The target was the AbiEi antitoxin C-terminal domain-containing protein from Trueperella.

Target sequence: MTLHIYQPQSLAEHHEARTLAGAGLMIDIGDIGYVGVDLCKTPESRAQLLAMRKPGKAFVRESALFIHTGWHTPQLQEQVDAVPASSIPGTDLTEVGGKFVTTLERTAIDLMANREDSVELLCLLVRAGTSVAAIEQRAYQLSTHGITRVREILTQLPRELGQPLSPSP

Starting nanobody, numbered sequentially rather than by an antibody scheme: QVQLVESGGGLVQAGDSLRLSCAASGRTDSILVMGWFRQAPGKERERVASIFTRIGLTDYADSVKGRFTISRDNAKRTLYLQMNTLKPEDTAVYYCAALTVSLQRYWGQGTQVTVSS

Co-folded model of the target and the binder:
Amino acid sequence: MTLHIYQPQSLAEHHEARTLAGAGLMIDIGDIGYVGVDLCKTPESRAQLLAMRKPGKAFVRESALFIHTGWHTPQLQEQVDAVPASSIPGTDLTEVGGKFVTTLERTAIDLMANREDSVELLCLLVRAGTSVAAIEQRAYQLSTHGITRVREILTQLPRELGQPLSPSP
Amino acid sequence: QVQLVESGGGLVQAGDSLRLSCAASGRTDSILVMGWFRQAPGKERERVASIFTRIGLTDYADSVKGRFTISRDNAKRTLYLQMNTLKPEDTAVYYCAALTVSLQRYWGQGTQVTVSS
């Protein structure tokens, strides 16, 4: 699969690209350029996009979140979070589009250690295929940075978290 | 406890626009997701749109995509639903809803929207 990268060549083209990104039609990937949102609909396409910046690495934290869920901040390429795959236990890695990415569970744990809005991000990861129970099980097997805070948050969360807003009481 | 009060409903013609508001009060700091639901006579209540309160991610029912926009004013603790290109099929009582991190659900009393042809 070949990604088509748009690189503005003038101030006018740059302005148009920023306008399209602000409208949600393109993704700003920093010095690489812009990519149409329609080319980033799958986890595989998102992993391939980030691998253009950081080839041969495992994606973690916010970059793994983007790969799994499609959610991103405006400065995604300034903060491509990638590490050597050998630095992550094999049980915490999966392959997406031929690229190493932390599992949904490890991604949730890493984000919870470092972010105030982590419960909402955890909901996105649950919708992508994990559960509070699975995340909690993995958190009790790890001794990574911030794990005590992660475990404290998890003990306060209902097991059914991540369900959409229901019409019935 | 959370209290939700809707406003902005009314009678409009097909093709018109209308903006609903929902004022939230009480213990609003624990709200995870807010949304709009609607119920037409003889039908089940259905989700129209929802928004995560901190990250701002939205979701819409297929029947309203491109016509309705959910938004929130964090400073005023107010949820909005902008409804454009209204159709008679949009006629319903519209309810504001909130879901907390403990999965407690709160509902407003509803506001009637009637779209005539």

All structures and outcomes here were computed rather than measured, and real binding may differ.

## Candidate 1

The first swaps in the binder were L to W at position 32 and S to E at position 50. L32, in CDR1, had rested against target E120 and C123, while S50, in CDR2, had no steady partner. The variant's predicted affinity decreased sharply. No reliable bound structure emerged to explain why, and the starting sequence remained the working design.

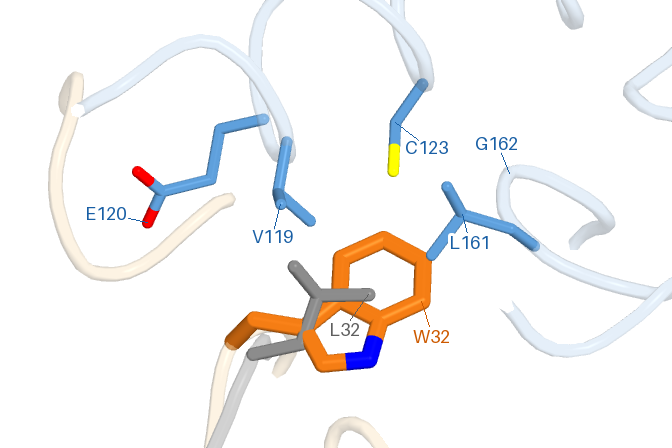
L to W at position 32 near target E120, C123 and L161, with the old side chain gray, the new one orange and target residues blue. Dashes in these pictures mark polar contacts in a single prediction; the discussion ignores those that don't recur across predictions.

## Candidate 2

This candidate paired I to L at position 55 with R to N at position 105. I55, in CDR2, had touched target W71, D117, E120, L121 and L124, and R105, in CDR3, had touched target S166. The prediction flagged a steep drop in affinity, and the pair was discarded. The binder could not be placed confidently. Side-chain shape may have mattered at 55, but losing R105 could equally have been responsible.

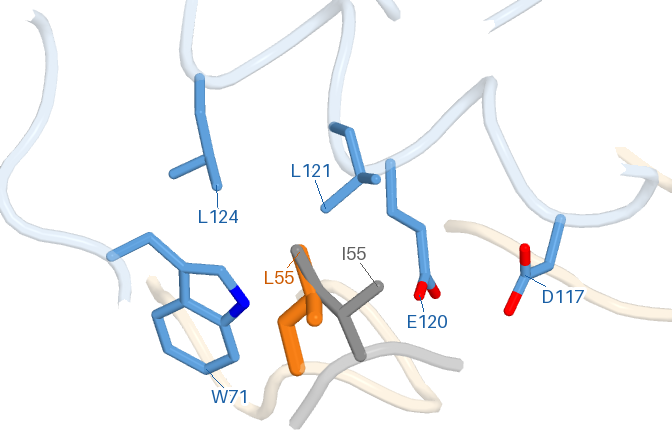
I to L at position 55, with target W71, E120, L121 and L124.

## Candidate 3

Both swaps lay in CDR3: L to F at position 103 and R to P at position 105. L103 had leaned on target P158 and E160, and R105 on target S166. Introduced together, they severely compromised predicted affinity and were dropped. No dependable pose was found, perhaps because proline constrained the loop or phenylalanine fitted poorly.

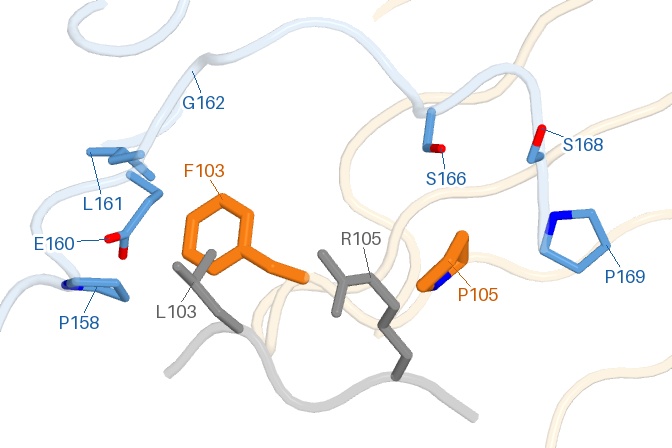
L to F at position 103 and R to P at position 105, with target P158, E160 and S166.

## Candidate 4

Next came R to A at position 54 and I to F at position 55. Both original CDR2 residues had touched target E120 and hydrogen-bonded to it through the backbone. With these swaps, the binder's modelled hold loosened greatly, so neither was kept. The pose was uncertain, but a rigid ring may have been too bulky for the space isoleucine occupied.

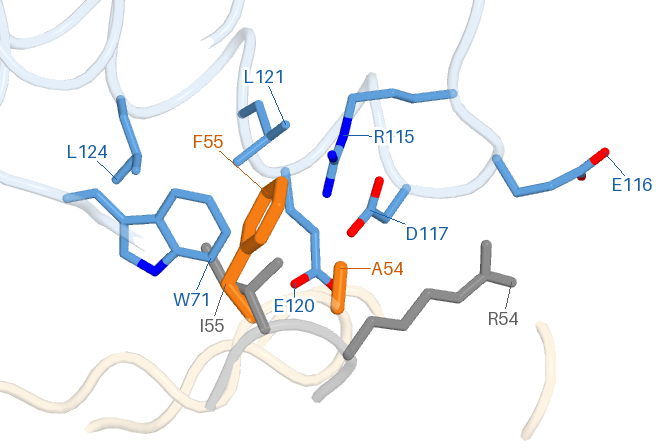
R to A at position 54 and I to F at position 55, overlaid on the earlier pose near target W71, D117 and E120.

## Candidate 5

L to S at position 32 accompanied L to W at position 103. The first leucine had met target E120 and C123, the second target P158 and E160. Expected affinity decreased steeply, and the working design stood. Without a trustworthy pose, the loss of a nonpolar side chain at 32 could not be separated from added bulk at 103.

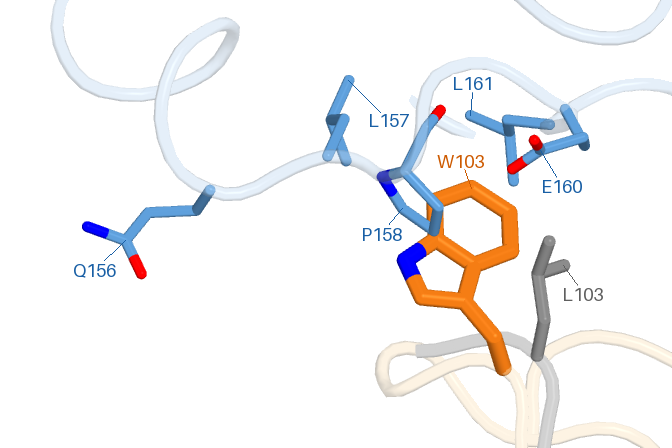
L to W at position 103, overlaid on the earlier pose near target P158, E160 and L161.

## Candidate 6

The swaps were G to Q at position 35 and L to I at position 103. G35, in CDR1, had only grazed target L165, while L103 lay against target P158 and E160. Computed affinity came back far lower, and both were set aside. No convincing complex formed. Position 35 may have lacked room for a side chain, though the altered branching at 103 could also have contributed.

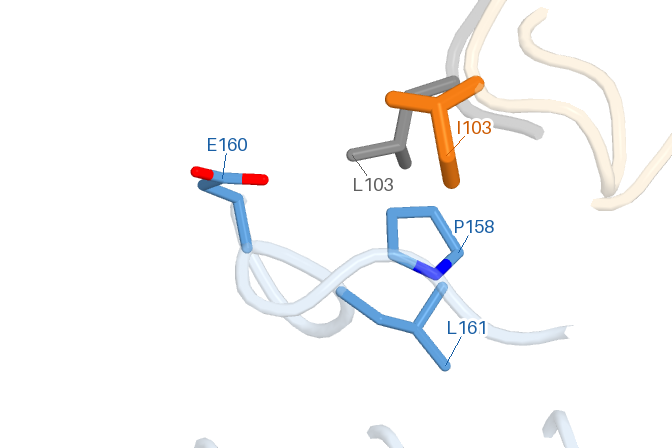
L to I at position 103, overlaid on the earlier pose near target P158, E160 and L161.

## Candidate 7

This candidate combined S to E at position 50 with L to V at position 57, both in CDR2. S50 had lacked a stable contact, and L57 had touched target L124. In the binder, the pair gave a greatly improved predicted affinity, and this became the working design.

E50 formed a salt bridge with target R127 and a hydrogen bond to the backbone of target L165. V57 kept target L124 and also reached W71. The carboxylate plausibly helped by linking a target helix and loop. Yet E50 had also been present in candidate 1, so its value seemed to depend on the accompanying residues.

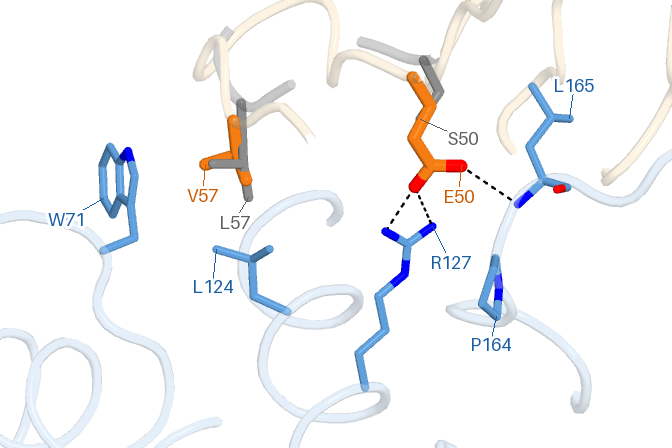
S to E at position 50 and L to V at position 57, with target W71, L124, R127 and L165.

## Candidate 8

M to E at position 34 came with R to A at position 54. M34, in CDR1, had brushed target L165, and R54 had engaged target E120. With this pair, the predicted hold weakened drastically, and the swaps were abandoned. There was no reliable pose. Residue 34 usually points into a nanobody's core, so a buried charge was one possible cause.

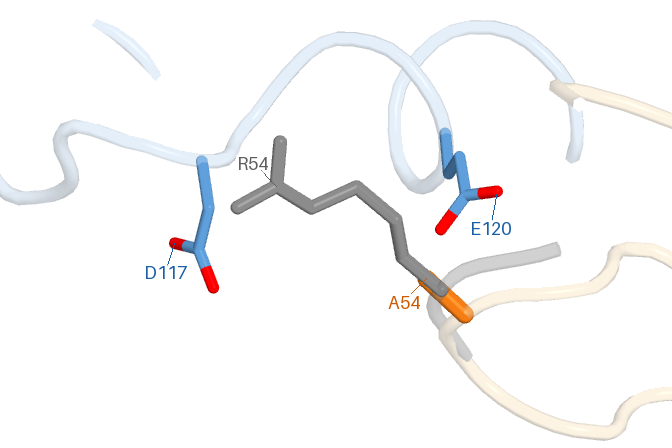
R to A at position 54, with target D117 and E120.

## Candidate 9

The swaps were G to N at position 35 and F to Y at position 52. G35 had skimmed target L165, while F52, in CDR2, had covered target E120, C123, L124 and R127. The variant's predicted affinity decreased greatly, leaving the working design unchanged.

The binder shifted, and N35 found no steady partner. Y52 hydrogen-bonded to target R127 but lost L124, and binder V33 lost target L165. The new contacts apparently did not repay the disturbed packing, which either swap could have caused.

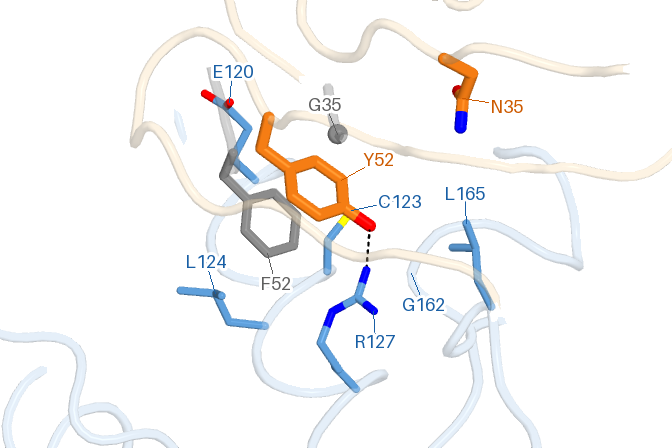
G to N at position 35 and F to Y at position 52, with target L124, R127 and L165.

## Candidate 10

Two side chains shrank: R to S at position 54 and L to A at position 99. R54 had lain against target E120, and L99, in CDR3, against target L165. The prediction marked affinity as higher, and both swaps joined the working design.

S54 kept the backbone hydrogen bond to target E120, suggesting that the long arginine was dispensable. A99 made only slight contact with target L165, and binder L32 lost target C123. These contacts did not explain the gain.

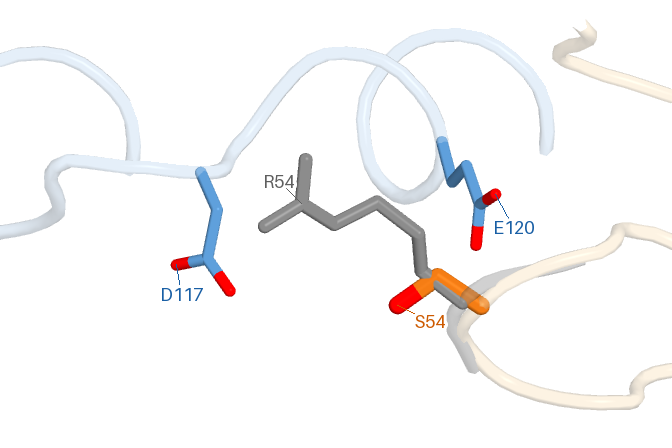
R to S at position 54, with target D117 and E120.

## Candidate 11

E to S at position 50 and S to R at position 54 restored two starting residues. E50 had bonded to target R127 and L165, and S54 to target E120. Reintroduced into the binder, the old residues compromised expected affinity and were not retained. R54 regained its packing against target E120, but S50 merely brushed target L165. The lost bonds at 50 were the likeliest cost.

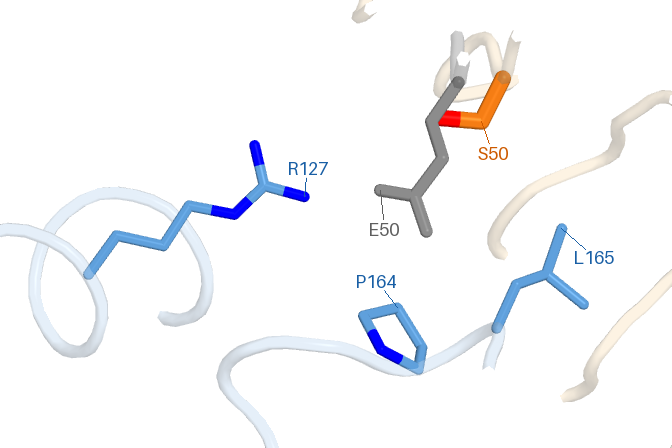
E to S at position 50, with target R127, P164 and L165.

## Candidate 12

F to L at position 52 was paired with A to F at position 99. F52 had spanned the target helix from E120 to R127, and A99 had scarcely reached target L165. With these swaps, the modelled grip became far looser, and the working design stayed.

L52 kept the same partners, and F99 reached target L157, P158 and L161. However, the binder moved, and its framework F37 lost target L165 and S166. The large ring at 99 may have forced that movement.

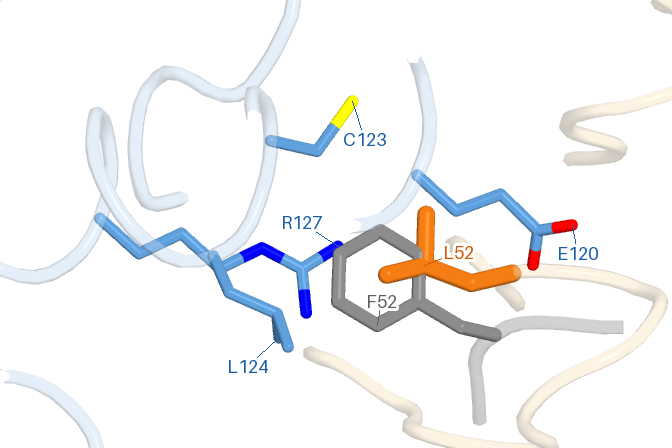
F to L at position 52, with target E120, C123, L124 and R127.

## Candidate 13

E to S at position 50 returned, now with S to L at position 54. E50 had engaged target R127 and L165, and S54 target E120. Computed affinity decreased, and neither swap was carried forward. L54 added packing against target D117 and E120, while S50 hardly touched target R127. This again pointed to the salt bridge, although position 54 had changed both times.

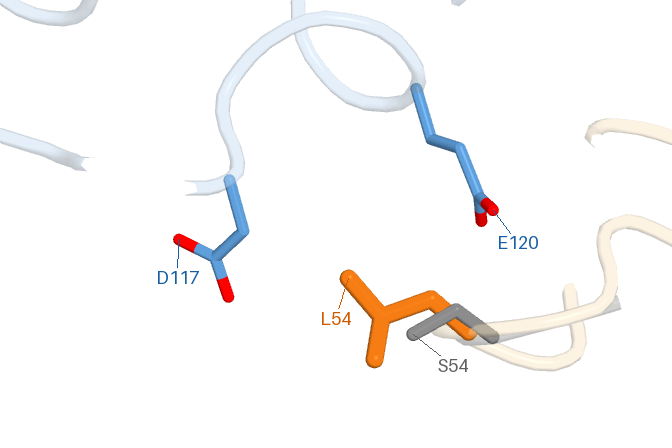
S to L at position 54, with target D117 and E120.

## Candidate 14

The swaps were L to W at position 32 and T to K at position 53. L32 had rested on target E120, which T53, in CDR2, only grazed. Affinity was flagged as up in the prediction, and this became the working design.

W32 reached from target C123 in the helix to L161 and G162 in the loop, while K53 stayed marginal. Binder S54 gained a hydrogen bond to target E120, and binder I55 gained a backbone bond to target W71 but lost L124. The broad indole may have helped, as may lysine's charge near target E120. Since W32 and E50 had fared badly together in candidate 1, context evidently mattered.

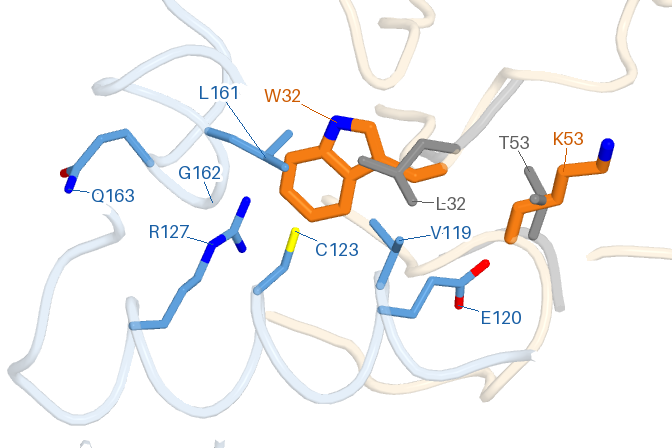
L to W at position 32 and T to K at position 53, with target E120, C123, L161 and G162.

## Candidate 15

I to F at position 55 came with L to Q at position 103. I55 had contacted target W71, E120 and L121, and L103 target P158, E160 and L161. Placed in the binder, the pair badly impaired predicted affinity and was rejected. No credible pose remained. Crowding at 55 or polarity at 103 could have been responsible.

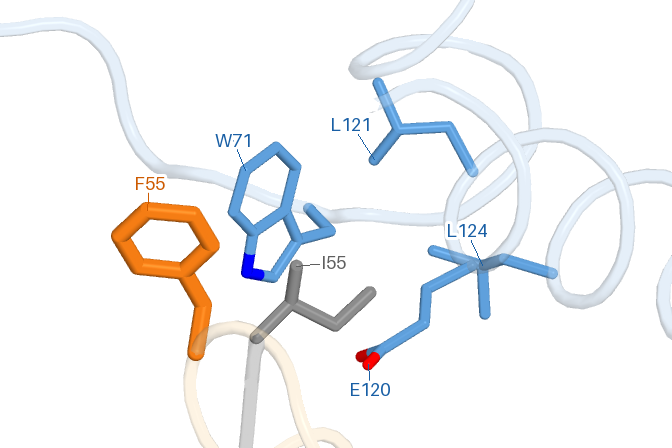
I to F at position 55, overlaid on the earlier pose near target W71, E120, L121 and L124.

## What the predictions favored

Candidate 14 was the best design, with predicted binding far better than the start. It carried W32, E50, K53, S54, V57 and A99.

Final sequence: QVQLVESGGGLVQAGDSLRLSCAASGRTDSIWVMGWFRQAPGKERERVAEIFKSIGVTDYADSVKGRFTISRDNAKRTLYLQMNTLKPEDTAVYYCAAATVSLQRYWGQGTQVTVSS

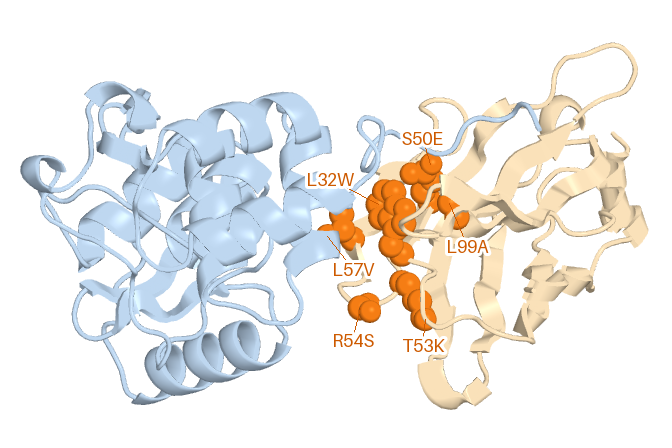
The final complex, with the target pale blue, the binder pale orange and side chains that differ from the start as orange spheres.

The predictions favored a binder that gripped both the target helix around E120 to R127 and the loop from P158 to P169. An acidic residue at binder position 50 and a large aromatic at 32 each spanned the two, in a suitable sequence context. On the helix side, the preferred binder had phenylalanine at 52, a small polar residue at 54, and branched aliphatics at 55 and 57 beside target W71. The target loop was held by binder V33, F37, L103, R105 and W107, with a small residue at 99.

The predictions disfavored replacing binder F52, I55, L103 or R105, removing the acid at 50, charging position 34, and adding bulk at 35 or 99. Because every swap came with a partner, these remained inferences about single positions, and a swap that lost in one combination could still belong in a better one.